# Binder contacts with a bacterial acyl carrier protein

Target, acyl carrier protein: MTTTLEGLRAILVKDYQLDPDAVTLDAPLEGLGIDSLGVAELMFTVEDQFRIRLSPDAVPLTTVGDVVRHIDELTAMQHGGDAQIGVVMMESSCVR

Starting binder: PPRRRRRRARRLGISEREIEDFRRAFRIRLERRVRRRVREAGRRGLSERERRRLVRELIERAGEVMKRYNPEYADDIEDIIEEFLEALQ

Predicted structure:
């Protein structure tokens, strides 16, 4: 189940112009140049792409891995463990 | 006297210039996201009512997330959210 990380990496590469090799689970968000405003913007994108609703409580998100774990937890709680919803929502129906 | 810009007790470690920079950056980024959502709604053929509902939800969630990670700017965030919600009408 690495599709959450792959989806998050795609967002970071596309919207933040980051090197995909720099986006590792241990990578600190601050070390990637993402400040507190950027973290909030990232979470907006995550809500939209993964079709989840973020928790109202502040959760410490220090690394990329923290974000991945948070996404997976919310997906399981909000969709009854249907993790494919988060991946499917990133791709349109297969139309060419 | 500028009564509309209420100065709630804010953290004294933050200069007025830092506050202005934060407000400007947040407005720019929120406006871009709203425009994107409007374009997507138009592509899907959503009604104006459905589009407004989705955009309002985006704006409200943005405020909650921003305050979560930037609590020292909570009052400024609320001001900007109210501006966007008012303009959405």
């Amino acid at each position: 189940m690495t599709t959450t990380l792959e989806g998050l990496r795609a967002i970071l590469v596309k919207d933040y112009q980051l090197d995909p090799d720099a986006v590792t689970l241990d990578a600190p968000l601050e070390g990637l140049g993402i400040d507190s405003l950027g973290v909030a913007e990232l979470m907006f994108t995550v809500e939209d792409q993964f079709r989840i609703r973020l928790s109202p409580d502040a959760v410490p998100l220090t690394t990329v891995g923290d974000v991945v774990r948070h996404i997976d937890e919310l997906t399981a709680m909000q969709h009854g463990g249907d993790a494919q919803i988060g991946v499917v929502m990133m791709e349109s129906s297969c139309v060419r | 006297p500028p009564r509309r810009r209420r100065r709630r007790a804010r953290r004294l470690g933050i200069s007025e210039r830092e506050i202005e920079d934060f407000r400007r950056a947040f407005r720019i980024r929120l406006e871009r996201r709203v425009r994107r959502r409007v374009r997507e709604a138009g592509r899907r053929g959503l009604s104006e009512r459905e589009r407004r509902r989705l955009v309002r939800e985006l704006i409200e969630r943005a405020g909650e997330v921003m305050k979560r990670y930037n609590p020292e700017y909570a009052d400024d965030i609320e001001d900007i959210i109210e501006e966007f919600l008012e303009a959405l009408q």

All structures and binding outcomes here are computer predictions, with nothing measured at the bench.

## The target's helical face and adjoining loop

Round 1. After p.Phe26Ile and p.Arg68Ala in the binder, predicted affinity is about the same. On binder helix 1, Ile26 rests against target Leu37, which phenylalanine only grazes. On helix 2, Ala68 keeps contact with target Ala58 but loses arginine's other packing and its hydrogen bonds to the backbone of target Ser55 and Pro56. The effects may cancel, or both may be small. The starting design remains the running best.

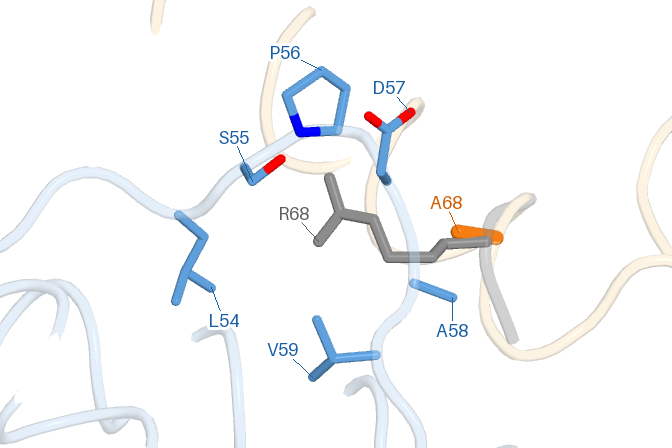
The p.Arg68Ala edit beside target Leu54 to Val59, with the old side chain gray, the new one orange and target residues blue. Here and below, any dashes link polar atoms that lie close in one sampled model; the description keeps to bonds found in a majority of the models.

Round 2. With p.Arg33Lys and p.Ala62Asn, the binder is predicted to hold the target about as firmly. Lys33, on helix 1, still touches target Phe44 but lacks arginine's hydrogen bonds to target Thr45 and the Glu41 backbone. Asn62, on helix 2, meets Phe44 as alanine does. Neither edit is kept.

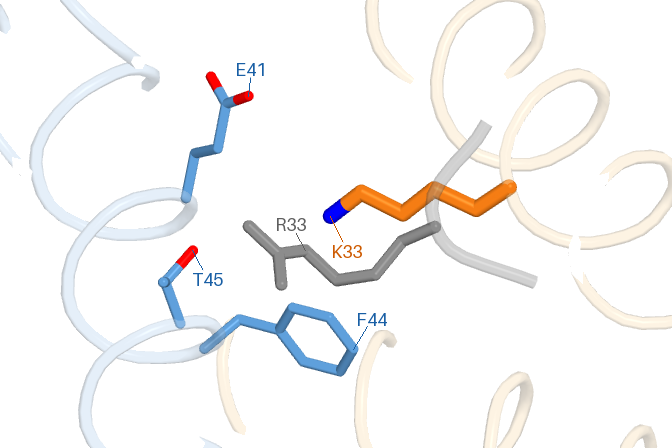
The p.Arg33Lys edit with target Glu41, Phe44 and Thr45.

Round 3. For p.Ala62Phe, the computed call is better. Alanine touches only target Phe44, whereas the ring also reaches target Glu41. Burying more nonpolar surface beside an aromatic neighbour probably outweighs the contacts lost between binder Val65 and target Ala40, and binder Arg68 and target Asp57. This becomes the running best.

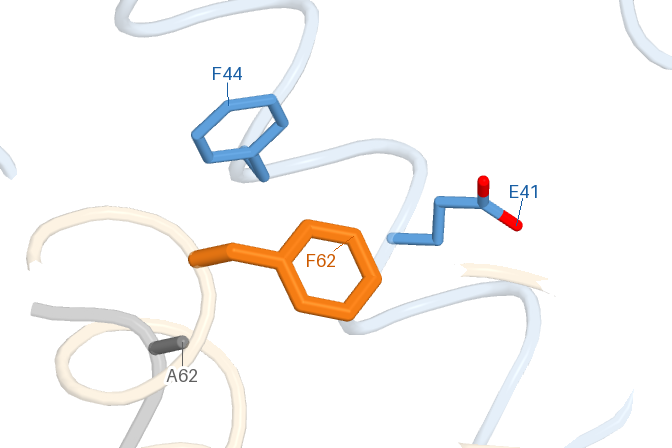
The p.Ala62Phe edit with target Glu41 and Phe44.

Round 4. After p.Arg33Trp, predicted affinity is lower. In the running best, Arg33 forms salt bridges with target Asp15 and Glu41 and a hydrogen bond to Thr45. Tryptophan retains only the packing on target Phe44, and binder Leu58 and Phe62 lose contacts too, although binder Arg32 picks up Glu41. A bulky, uncharged ring seems ill suited to this acidic spot, and the edit is dropped.

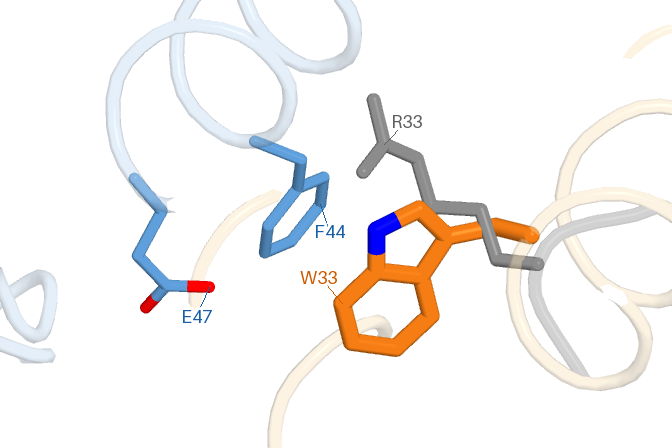
The p.Arg33Trp edit near target Phe44 and Glu47, with the old binder laid onto the new pose.

Round 5. With p.Val65Leu, the binder is predicted to hold the target more firmly. On helix 2, valine touches target Phe44 and Leu54, and leucine only Phe44. Meanwhile binder Tyr69 gains target Val39, and binder Arg61 settles against target Arg53 despite their like charges. Leucine may seat the helix better, though its own contacts do not explain the gain. It joins the running best.

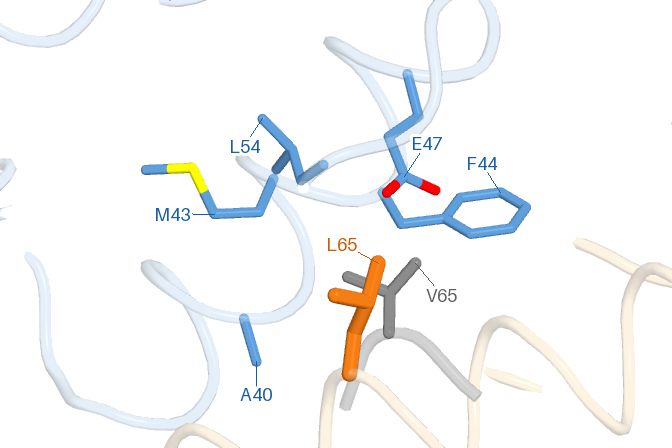
The p.Val65Leu edit among target Ala40, Met43, Phe44, Glu47 and Leu54.

## Around target Val39, Met43 and Pro56

Round 6. For p.Arg32Lys, p.Phe62Glu and p.Tyr69Val, the computed call is far worse. No reliable bound arrangement emerges, so the new contacts are unknown. In the running best, Arg32 pairs with target Glu41, Phe62 lies against Glu41 and Phe44, and Tyr69 covers target Val39, Ala40 and Met43. An acid beside Glu41 and the loss of two rings are plausible causes that cannot be separated. All three edits are discarded.

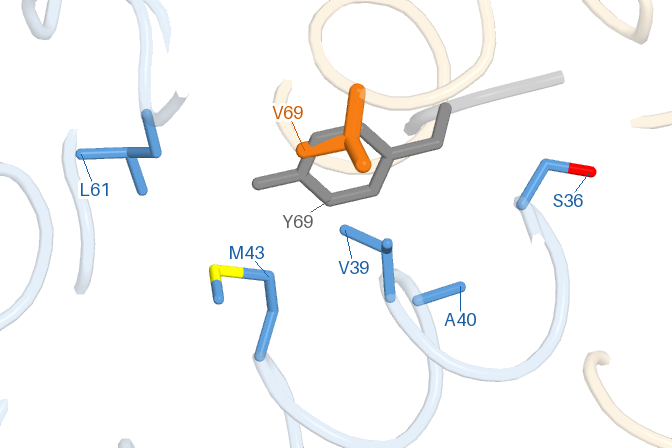
The p.Tyr69Val edit with target Ser36, Val39, Ala40, Met43 and Leu61.

Round 7. After p.Phe26Leu and p.Leu65Lys, predicted affinity is lower. Position 26 still only brushes target Leu37. Lys65 adds packing on target Met43, Glu47 and Leu54 to the Phe44 contact, and forms a salt bridge with Glu47. These gains may not repay the cost of stripping water from a charge in nonpolar surroundings, though the lysine is not tested alone. Neither edit stays.

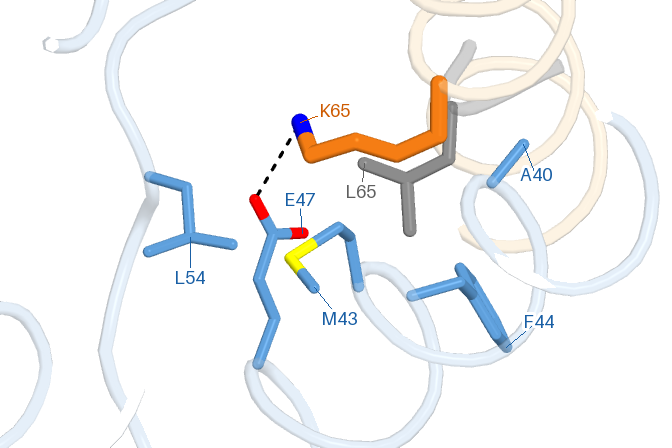
The p.Leu65Lys edit among target Ala40, Met43, Phe44, Glu47 and Leu54.

Round 8. With p.Tyr69Phe, the modelled binder holds the target just about as firmly. The ring, at the end of helix 2, stays on target Ala40 and Met43 and trades Val39 for Leu54. The hydroxyl appears dispensable, and the running best is unchanged.

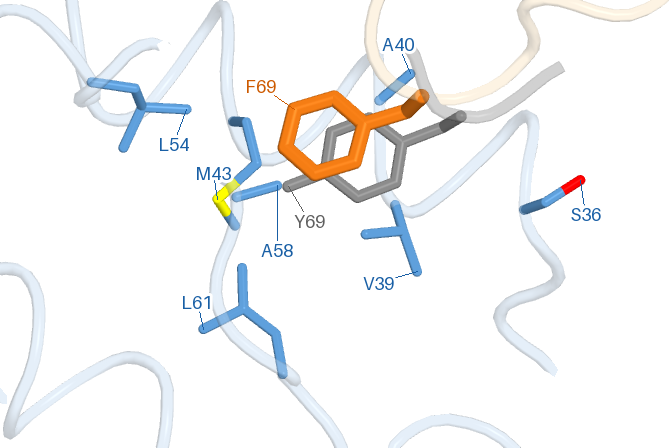
The p.Tyr69Phe edit with target residues including Val39, Ala40, Met43 and Leu54.

Round 9. For p.Arg37Gln and p.Asn70Asp, the computed call is far worse. Gln37, on helix 1, gives up the salt bridge to target Asp48, which binder Arg61 takes over. In the loop after helix 2, Asp70 keeps one hydrogen bond to target Ser36 but loses the backbone bond and the packing. Aspartate cannot donate hydrogen bonds as asparagine does, and both edits make the binder less positive against an acidic surface. Either may contribute, and both are dropped.

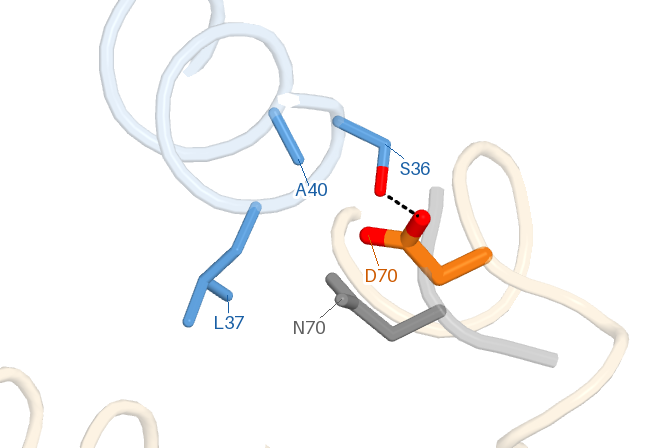
The p.Asn70Asp edit with target Ser36, Leu37 and Ala40.

Round 10. After p.Phe26Leu, p.Arg29Tyr and p.Arg68Trp, predicted affinity is far lower, and the complex has no dependable placement. Phe26 offers little contact to lose, but Arg29 on helix 1 packs against target Leu37 and pairs with Glu41, while Arg68 engages target Ser55 and Pro56. The missing salt bridge or the added bulk could be responsible. The running best stands.

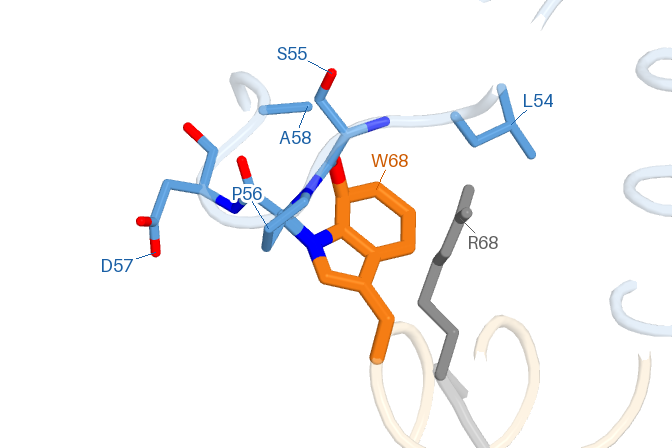
The p.Arg68Trp edit beside target Leu54 to Ala58.

## Target Leu37 to Glu47

Round 11. With p.Phe22Trp, p.Arg32Tyr and p.Phe62Leu, the binder is predicted to hold the target about as firmly. Trp22, on helix 1, keeps the contact with target Leu37. Tyr32 loses the salt bridge to target Glu41, and Leu62 touches Phe44 but no longer Glu41. Unless tryptophan compensates, this suggests that the Arg32 bridge is optional and that leucine can serve at 62. None is kept.

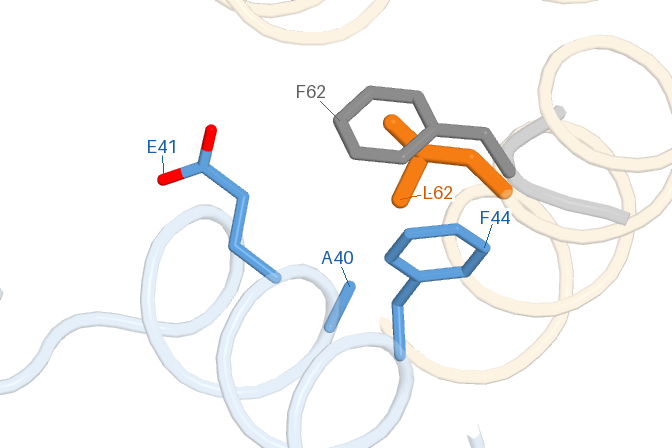
The p.Phe62Leu edit with target Ala40, Glu41 and Phe44.

Round 12. For p.Leu58Val, the computed call is no real difference. Both side chains reach target Phe44 from helix 2, so the smaller one seems sufficient. The running best keeps leucine.

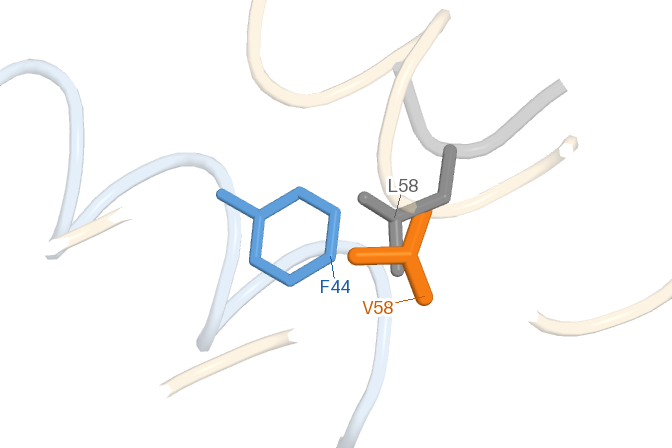
The p.Leu58Val edit beside target Phe44.

Round 13. After p.Tyr69Leu, predicted affinity is far lower. Leucine keeps target Val39 and Ala40 but loses Met43. A new hydrogen bond from binder Arg33 to the target Glu41 backbone and a salt bridge from binder Arg68 to target Asp57 do not make up for it. Given round 8, this site seems to need a broad aromatic ring. The edit is dropped.

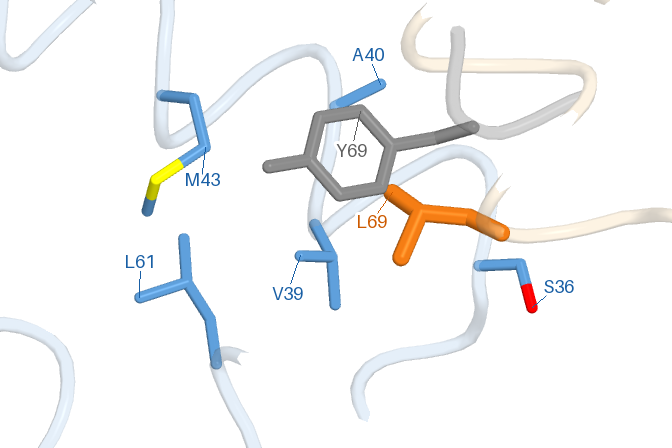
The p.Tyr69Leu edit with target Ser36, Val39, Ala40, Met43 and Leu61.

Round 14. With p.Ala25Val, p.Phe26Ile and p.Arg61Lys, the binder is predicted to hold the target much less firmly. Val25, on helix 1, grazes target Glu41 instead of Leu37, and Ile26 loses touch with the target. On helix 2, Arg61 packs on target Phe44 and Arg53, pairs with Glu47 and hydrogen-bonds to the Leu54 backbone, whereas lysine hardly reaches Glu47. Binder Arg29 and Met66 also lose target Leu37. Losing arginine's branched group of hydrogen-bond donors is a likely but unproven cause. All three edits are discarded.

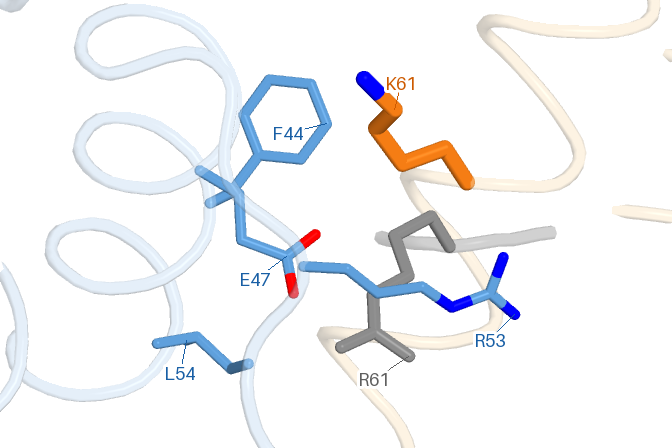
The p.Arg61Lys edit with target Phe44, Glu47, Arg53 and Leu54.

Round 15. After p.Ala25Val and p.Tyr69Trp, predicted affinity is about the same. Val25 now packs against target Leu37. Trp69 keeps target Val39 and Ala40 and exchanges Met43 for Leu61, so ring area may matter more than Met43 itself. The running best is unchanged.

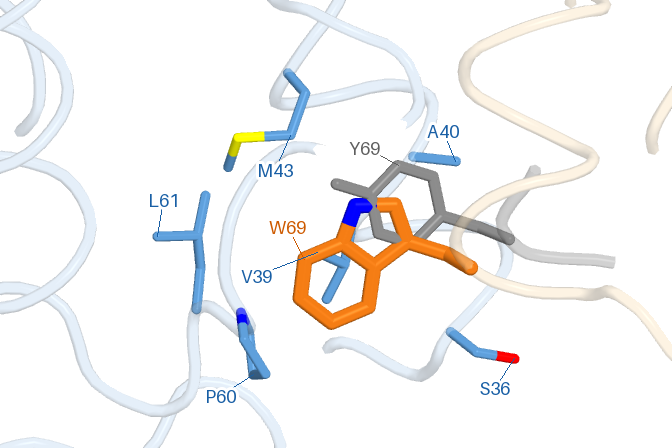
The p.Tyr69Trp edit with target residues including Val39, Ala40, Met43 and Leu61.

## The rim of the interface

Round 16. With p.Arg68Met, p.Tyr69Phe and p.Gln89Asn, the binder is predicted to hold the target more firmly. Met68 gives up the hydrogen bond to the target Ser55 backbone and lies along Ser55, Pro56 and Val59. Phe69 adds target Val59 and Leu61 to tyrosine's contacts, and binder Leu65 gains target Glu47. Terminal residue 89 makes no lasting contact in either form. Since p.Tyr69Phe alone changes little, the gain may come from methionine and the ring forming one nonpolar surface. All three enter the running best.

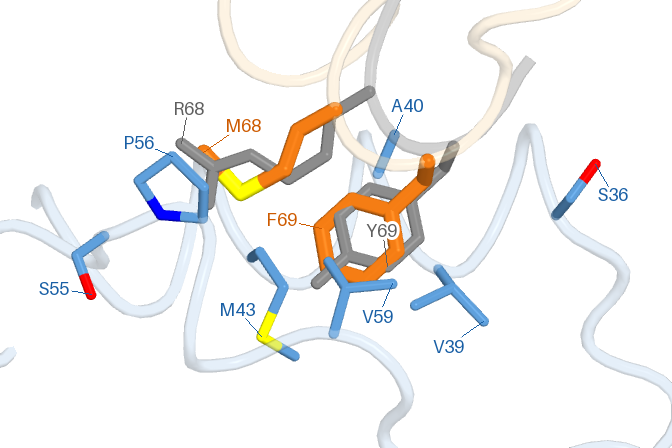
The p.Tyr69Phe and p.Arg68Met edits with target residues including Val39, Met43, Pro56 and Val59.

Round 17. For p.Arg24Glu, the computed call is no real difference. Neither side chain at this helix 1 position engages the target, which probably explains why reversing the charge is tolerated. The edit is not kept.

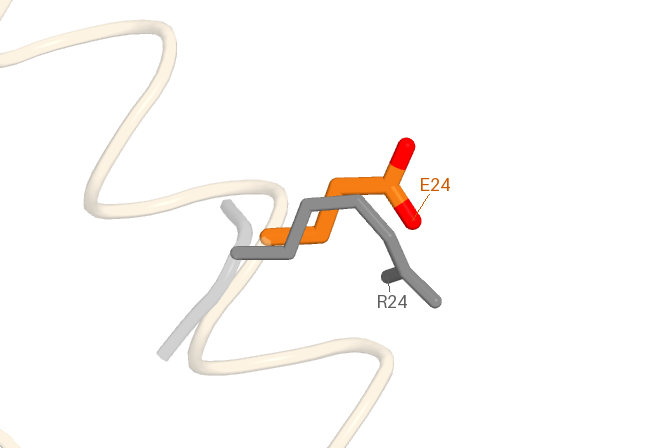
The p.Arg24Glu edit, with no target residue close enough to draw.

Round 18. After p.Arg37Gly and p.Leu58Val, predicted affinity is higher. Gly37 gives up the salt bridge to target Asp48, while Val58 keeps target Phe44 and adds Arg96 at the target's C-terminus. Valine alone makes little difference in round 12, on an earlier design, so removing the long arginine may make room for that tail. Losing the Asp48 bridge without penalty also shifts suspicion in round 9 toward binder Asp70. Both edits are kept.

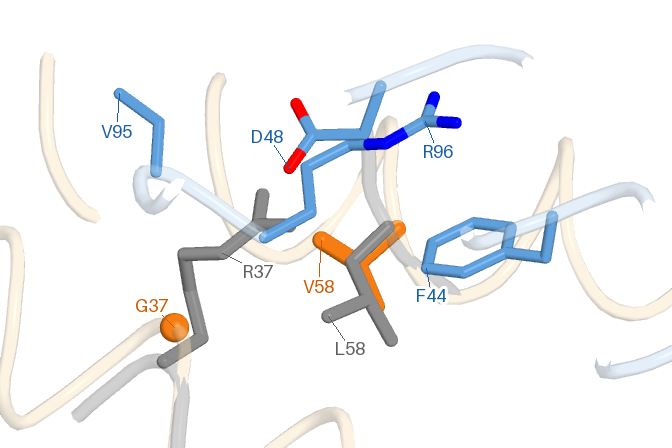
The p.Leu58Val and p.Arg37Gly edits with target Phe44, Asp48, Val95 and Arg96.

## What the target wants

The round 18 design is the best overall, with a confidently modelled interface and far better predicted binding than the start. It carries p.Arg37Gly, p.Leu58Val, p.Ala62Phe, p.Val65Leu, p.Arg68Met, p.Tyr69Phe and p.Gln89Asn.

Final binder: PPRRRRRRARRLGISEREIEDFRRAFRIRLERRVRRGVREAGRRGLSERERRRLVREVIERFGELMKMFNPEYADDIEDIIEEFLEALN

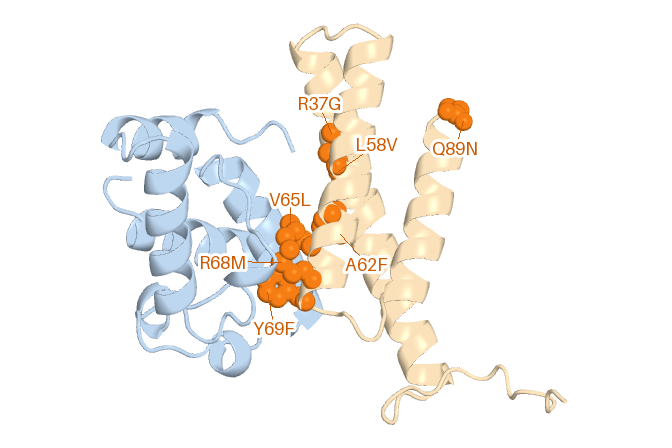
The final complex, with the target pale blue, the binder pale orange and side chains that differ from the start as orange spheres.

The predictions favor a nonpolar face on binder helix 2. Around target Phe44, that means a large hydrophobic residue at 62, leucine at 65 and valine or leucine at 58. Position 69 needs an aromatic ring over target Val39 and Ala40, and methionine at 68 extends that surface to target Pro56 and Val59. Binder Phe22 and Met66 cover target Leu37.

Around this core, the favored designs keep Arg29 and Arg33 facing target Glu41, Arg61 linking target Glu47 with the Leu54 backbone, and Asn70 on target Ser36. Apart from Arg33, the evidence for these comes from combined edits. The salt bridges from binder positions 32 and 37 appear expendable.

The predictions argue against leucine at 69 and tryptophan at 33 and, less certainly, against valine at 69, charges at 62 or 65, lysine at 61 and aspartate at 70.